# Nanobody variants against a bacterial DUF2750 protein

The target was a bacterial protein containing a DUF2750 domain. Its binding site spanned helical residues, strands and neighbouring loops, mixing hydrophobic side chains with acidic and other polar ones.

Target sequence: MTNRKKEINSILSLKIEEIYLLSIKRIAEYEEVWILDDDGILTYGDEEQIYFPIWPEKIFAELNAINEWEAAQPYSIPLEEFLLDFIPNLIENNYFLSVFPRENAENFIVHPKDFARDINEYIDEYFGESYELTYL

Starting nanobody (VHH) sequence: EVQLVESGGGLVKPGGSLRLSCAASGFTFRFYKMFWFRQAPGKEREFVSAINWFGSTKYADSVKGRFTISRDNAKNSLYLQMNSLRAEDTAVYYCVTSIVIGPRNDYYWGQGTLVTVSS

Modelled complex:
Amino acid sequence: MTNRKKEINSILSLKIEEIYLLSIKRIAEYEEVWILDDDGILTYGDEEQIYFPIWPEKIFAELNAINEWEAAQPYSIPLEEFLLDFIPNLIENNYFLSVFPRENAENFIVHPKDFARDINEYIDEYFGESYELTYL
Amino acid sequence: EVQLVESGGGLVKPGGSLRLSCAASGFTFRFYKMFWFRQAPGKEREFVSAINWFGSTKYADSVKGRFTISRDNAKNSLYLQMNSLRAEDTAVYYCVTSIVIGPRNDYYWGQGTLVTVSS
């Protein structure tokens, strides 16, 4: 098993709280958010509550392109665009984020405002800057 | 509820131009692929053009180079610029979206706008 494959398996084995914190770190560091696309951004849930899945890296999104999502393609959204364009749309339309969903593991569900705050706090702490987010 | 309202159709001579618009509401326009379809009298609905949420486009061979699809995510609006119109472009033009939630893929259609290309 390669060092990269060992790292991937280690990340996939993290506890749900650890996966969220790692996702915040990597999204802030890589400045992009990954989603799955198949003629639109793939979401799940029902008409009462829709969950918008995101991943910190392409490989983790790709691992979820299975079953009904097997034709889906990964796509990255720049972090600034995600925070300034997507998060407001998620708030307005009553979406929750599903951060780093994994096969056979419980999903971490977070309100878009709370995710955006956690990202901004990380960026401020580690890079000394933050986005001006009107919805916080 | 999902609503797609087309406008801009009319009568135009061959070689002329028209710009169609579609106002979208009741869903998160920013996240979904948008389409134009058309249906000529006595014919099946046919694909004209598509634009996905990140701006990548596709066109039917019969309209390539003459039609341009675009979207304005700030205005929740879809457009079709139609140039060098021909008699065979005469049809009702429909704004369409595909909304995917879980395993369900639902298509929503506007009421259509009539384009007539005639001498």

All structures and binding effects here came from computation, not measurement. Numbering runs sequentially along each chain and follows no antibody scheme. Every mutation was made in the binder and compared with the baseline, the best design up to that point.

## 1. Phe31Met

Phe31 in CDR1 sat against target Ile41, Phe52, Phe86, Asn89, Leu90 and Tyr95, with a backbone hydrogen bond to Ile41. Under Phe31Met, predicted affinity went down sharply.

No reliable binding pose emerged. Methionine is hydrophobic, but its flexible chain probably filled this aromatic-rich pocket less well than a flat ring.

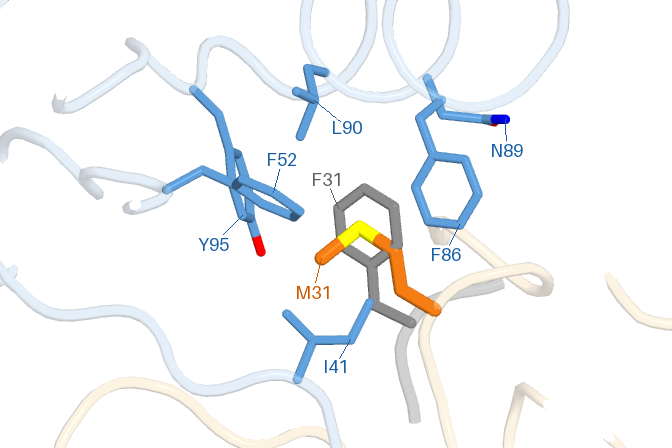
Phe31Met, with the old side chain in gray, the new one in orange, and target residues including Ile41, Phe52 and Phe86 in blue. Dashes in these pictures mark polar contacts in a single prediction; the description keeps to bonds found in a majority of the models.

## 2. Phe31Tyr

Phe31Tyr added a hydroxyl to the ring occupying the same pocket. Due to this mutation, the modelled interaction was severely undermined.

The binder could not be placed with confidence. The pocket may have lacked room for the hydroxyl, or a hydrogen-bond partner to offset burying it.

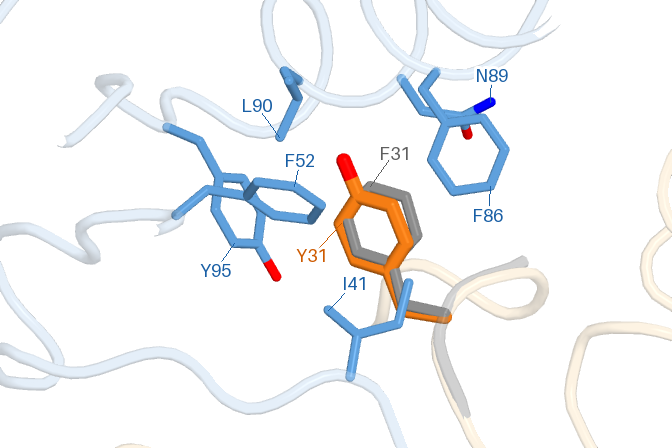
Phe31Tyr laid onto the baseline pose, among target Ile41, Phe52, Phe86 and Leu90.

## 3. Tyr32Phe

Tyr32 in CDR1 hydrogen-bonded to target Tyr95, and Tyr32Phe removed its hydroxyl. Versus the baseline, this variant was predicted to be by far the weaker binder.

Its pose was uncertain. Since the ring remained, the hydroxyl and its hydrogen bonding were probably what mattered.

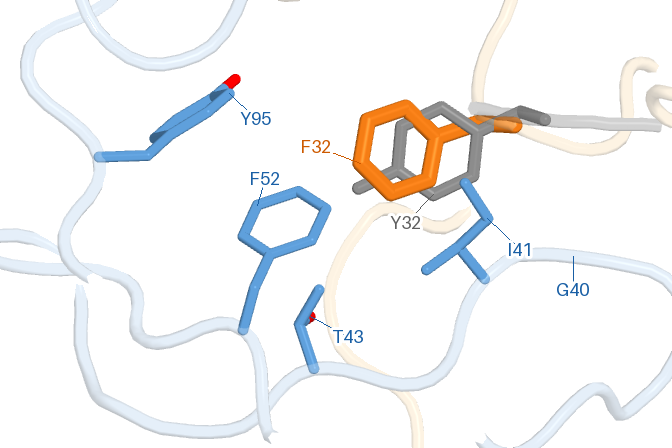
Tyr32Phe near target Ile41, Thr43 and Tyr95.

## 4. Val100Pro

Val100 in CDR3 only brushed target Asp38, Ile41, Leu42 and Thr43. The prediction made Val100Pro a heavy loser for binding.

There was no dependable pose, and such light contacts hardly explained the loss. Proline restricts the backbone and lacks an amide hydrogen, so it may have distorted the loop.

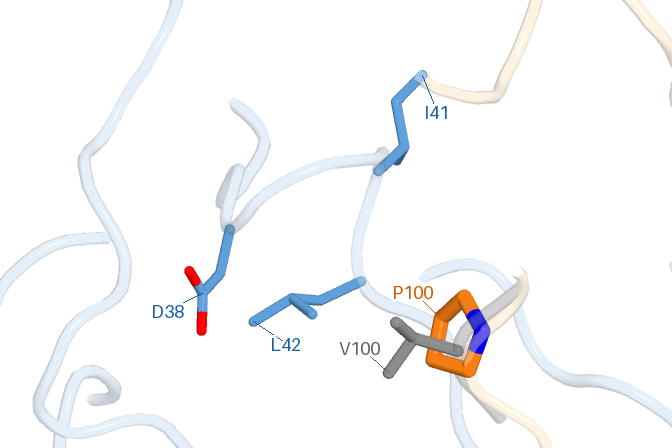
Val100Pro laid onto the baseline pose, beside target Asp38, Ile41 and Leu42.

## 5. Trp53Glu

Trp53 in CDR2 lay against target Ile35, Gly40, Ile41, Tyr75, Ile77 and Phe86, and hydrogen-bonded to Asp37. The Trp53Glu variant was expected to lose affinity.

No convincing complex was obtained. Glutamate probably left the hydrophobic patch uncovered while bringing a repelling charge near target Asp37.

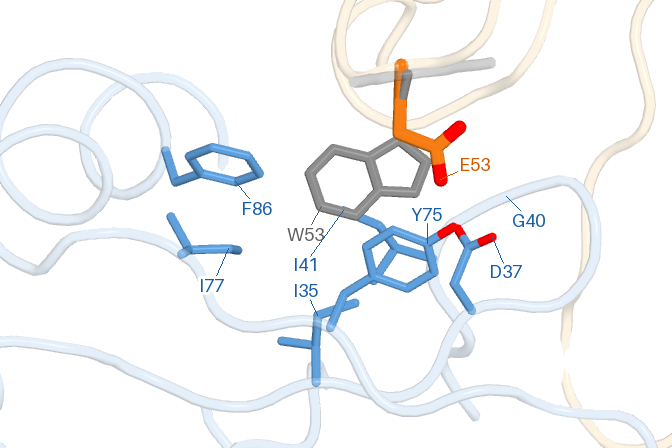
Trp53Glu among target Ile35, Asp37, Tyr75 and Phe86.

## 6. Arg30Tyr

Arg30 in CDR1 formed salt bridges with target Glu81 and Asp85 and rested on Phe86. For Arg30Tyr, the direction of predicted binding was steeply downward.

The variant's placement was unresolved. Neutral tyrosine cannot form salt bridges, which likely accounted for the loss.

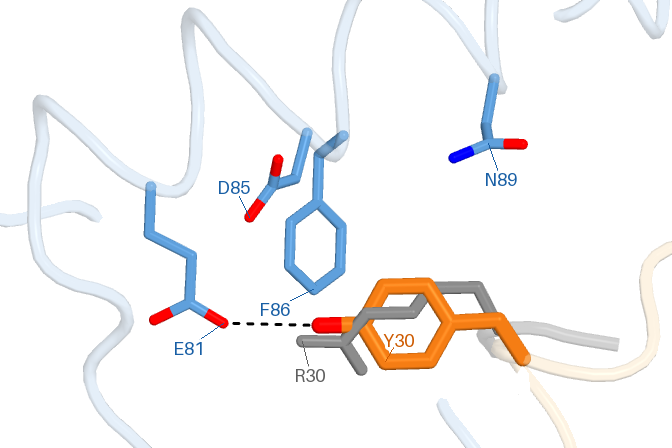
Arg30Tyr beside target Glu81, Asp85 and Phe86.

## 7. Arg30Ser

Arg30Ser replaced the same salt-bridging arginine with a small polar residue. Under this mutation, computed affinity fell a long way.

Again no pose could be trusted. With both a large and a small neutral replacement faring poorly, the target's acidic pair appeared to favor a long, positive side chain.

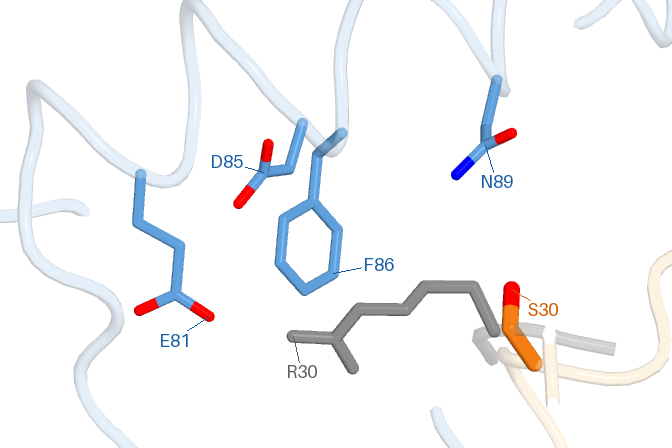
Arg30Ser beside target Glu81, Asp85 and Phe86.

## 8. Thr28Ala

Thr28 in CDR1 touched target Asn89 and Asn93 and hydrogen-bonded to the latter. Due to Thr28Ala, the modelled interaction was greatly reinforced, and this variant became the baseline.

Ala28 hydrogen-bonded through its backbone to target Asn93 and nestled against Asn93 and Tyr95. The smaller side chain may have let CDR1 settle more comfortably while keeping a polar link.

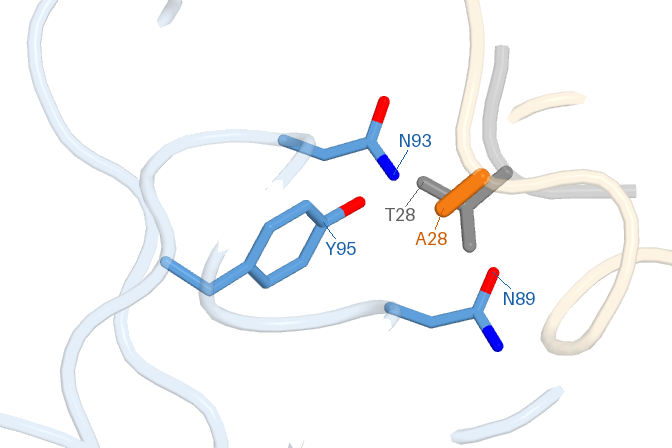
Thr28Ala near target Asn89, Asn93 and Tyr95.

## 9. Ser98Pro

Ser98 in CDR3 had no consistent contact with the target. Versus the new baseline, the Ser98Pro variant was predicted to be the weaker binder.

Pro98 grazed target Asp39, while binder Gly102 lost its backbone hydrogen bond with target Thr43. Proline probably shifted the loop, disturbing an interaction several residues away.

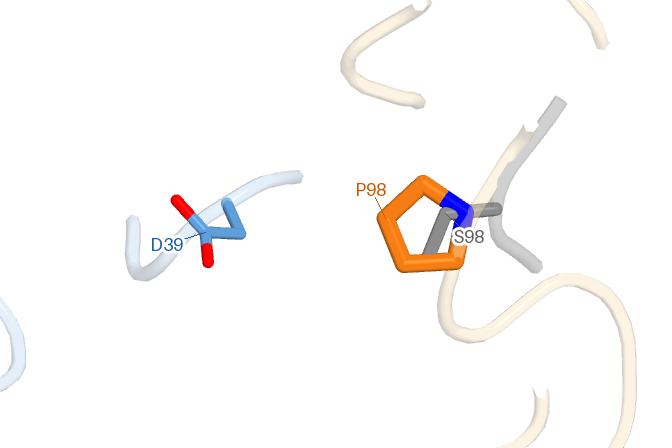
Ser98Pro near target Asp39.

## 10. Phe31Tyr

Phe31Tyr was tested again with Ala28 present, where Phe31 still contacted target Ile41, Phe52, Phe86, Asn89, Leu90 and Tyr95. It came out a loser for predicted binding by a wide margin.

As before, no credible pose was found. The repeat suggested that the pocket itself disfavored the hydroxyl, whether binder position 28 held threonine or alanine.

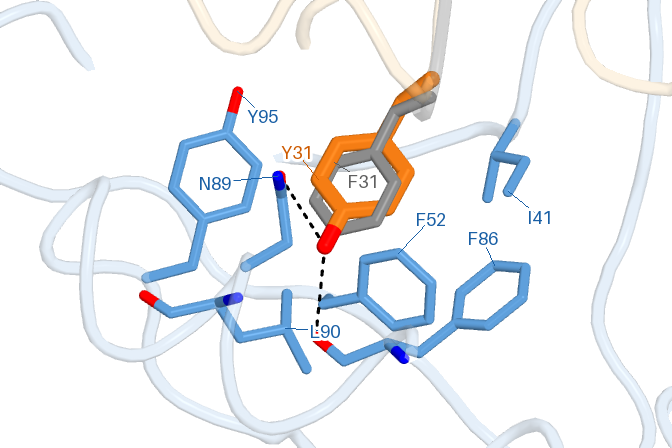
Phe31Tyr among target Ile41, Phe52, Leu90 and Tyr95.

## 11. Gly102Tyr

Gly102 in CDR3 shared a backbone-to-backbone hydrogen bond with target Thr43. The Gly102Tyr variant was expected to gain affinity, and the mutation joined Thr28Ala in the baseline.

Tyr102 kept that bond and added another with the backbone of target Gly45. It also packed against target Tyr44, Glu68 and Trp69 and hydrogen-bonded to Glu68, while binder Ile101 gained contact with target Tyr44 and Gly45. The ring likely covered unused aromatic surface and steadied CDR3 along the target strand.

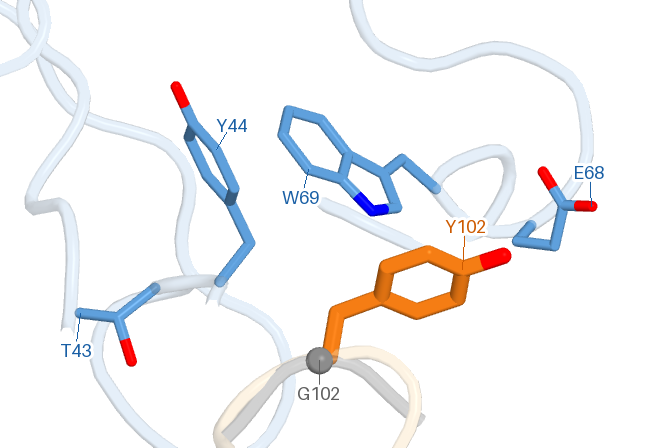
Gly102Tyr with target Thr43, Tyr44, Glu68 and Trp69.

## 12. Trp53Phe

Trp53Phe shrank the CDR2 ring that covered the patch around target Ile35 and hydrogen-bonded to Asp37. The direction of computed binding was downward.

Phe53 touched target Ile35, Asp37, Ile41, Tyr75 and Phe86, but lost the hydrogen bond and the packing with Gly40 and Ile77. Together with Trp53Glu, this suggested that the site favored the indole's combination of broad surface and hydrogen-bond donor.

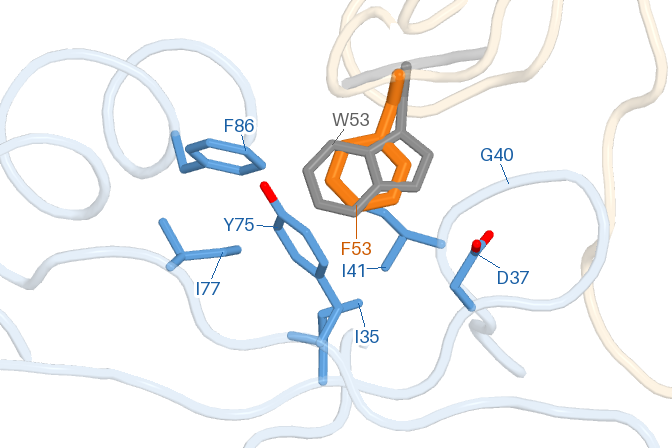
Trp53Phe among target Ile35, Asp37, Gly40 and Ile77.

## 13. Arg30Tyr

Arg30Tyr was repeated with Ala28 and Tyr102 present, where Arg30 bridged to target Glu81 and Asp85 and leaned on Phe86 and Asn89. Under this mutation, predicted affinity went down.

This time there was a pose to inspect: Tyr30 hydrogen-bonded to target Glu81 and contacted Asp85, Phe86 and Asn89. These neutral contacts apparently could not replace the charge pairing.

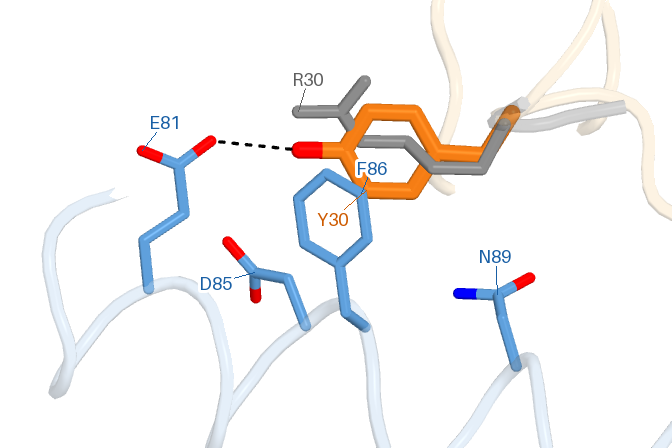
Arg30Tyr with target Glu81, Asp85, Phe86 and Asn89.

## 14. Pro103Ile

Pro103 in CDR3 made only glancing contact with target Gly45. Due to Pro103Ile, the modelled interaction was badly undermined.

Ile103 reached target Glu68, but target Gly45 lost both its packing with binder Ile101 and its backbone hydrogen bond with binder Tyr102. Proline's value probably lay in holding its neighbours in position.

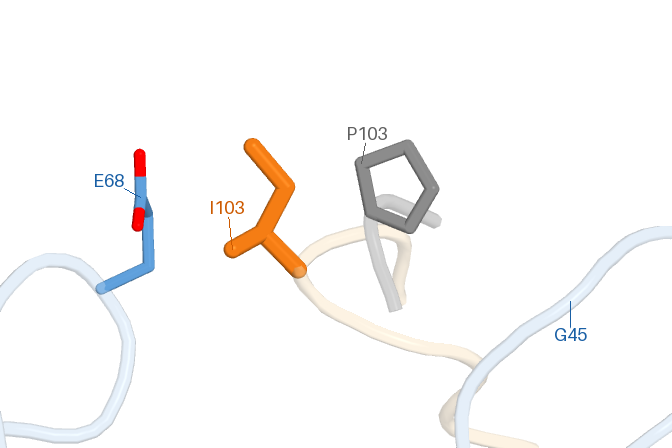
Pro103Ile near target Gly45 and Glu68.

## 15. Phe54Asn

Phe54 in CDR2 rested against target Tyr75. Versus the baseline, the Phe54Asn variant was predicted to be the stronger binder, and it was carried forward.

Asn54 scarcely reached target Tyr75, but binder Asn52 gained hydrogen bonds to target Asp37 and the backbone of Gly40. Asparagine suits tight turns and may have let CDR2 adopt a shape in which these bonds outweighed the lost aromatic packing.

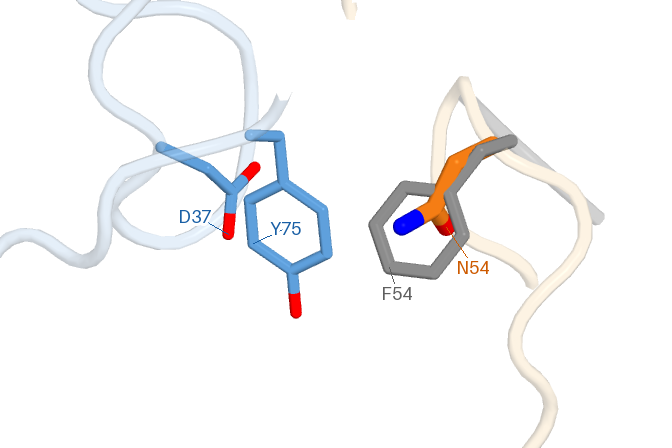
Phe54Asn near target Asp37 and Tyr75.

## 16. Pro103Asn

Pro103Asn put a polar residue in place of the CDR3 proline that skimmed target Gly45. The prediction made it a loser for binding, and the baseline stood.

Asn103 contacted target Glu68. However, binder Ile101 lost its packing with target Gly45, binder Tyr102 its backbone bond with target Thr43, and binder Asn52 its bond to target Gly40. As with isoleucine, a new local contact seemed poor compensation for proline's control of loop shape.

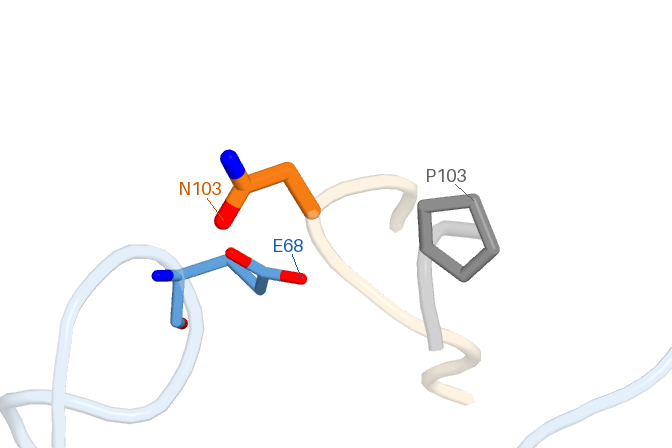
Pro103Asn near target Glu68, with the baseline binder laid onto the variant's pose.

## The best design

The top-ranked design combined Thr28Ala, Phe54Asn and Gly102Tyr. Its predicted binding was far better than that of the starting nanobody, and its interface was modelled with confidence.

Final sequence: EVQLVESGGGLVKPGGSLRLSCAASGFAFRFYKMFWFRQAPGKEREFVSAINWNGSTKYADSVKGRFTISRDNAKNSLYLQMNSLRAEDTAVYYCVTSIVIYPRNDYYWGQGTLVTVSS

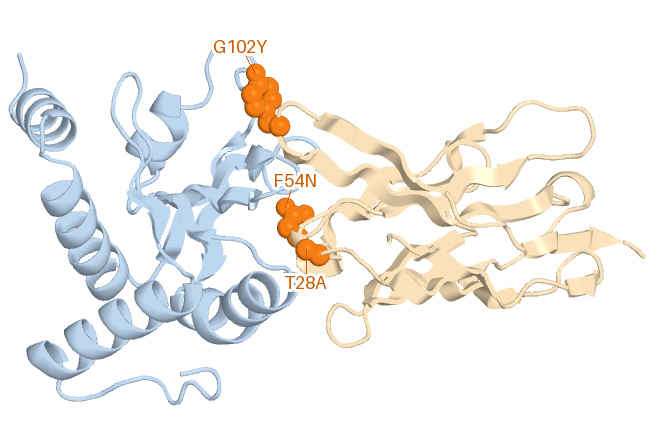
The whole final complex, with the target in pale blue, the binder in pale orange, and side chains that differ from the start as orange spheres.

## What this target wants from a binder

In CDR1, the predictions favored phenylalanine at 31 for the hydrophobic pocket, arginine at 30 for target Glu81 and Asp85, and tyrosine at 32 for hydrogen bonds to target Thr43 and Tyr95. Alanine did better than the bulkier threonine at 28. Binder Lys33 formed a salt bridge with target Asp39 but was never varied.

In CDR2, they favored tryptophan at 53 for broad packing and a hydrogen bond to target Asp37, flanked by asparagines at 52 and 54. In CDR3, they favored backbone pairing with target Thr43 and Gly45, tyrosine at 102 against target Tyr44, Glu68 and Trp69, and proline at 103.

The predictions argued against methionine or an added hydroxyl at binder position 31, removing the hydroxyl at 32, neutral residues at 30, and smaller or acidic residues at 53. They also disfavored introducing proline at 98 or 100 and removing it at 103, where loop shape seemed to matter more than direct contact.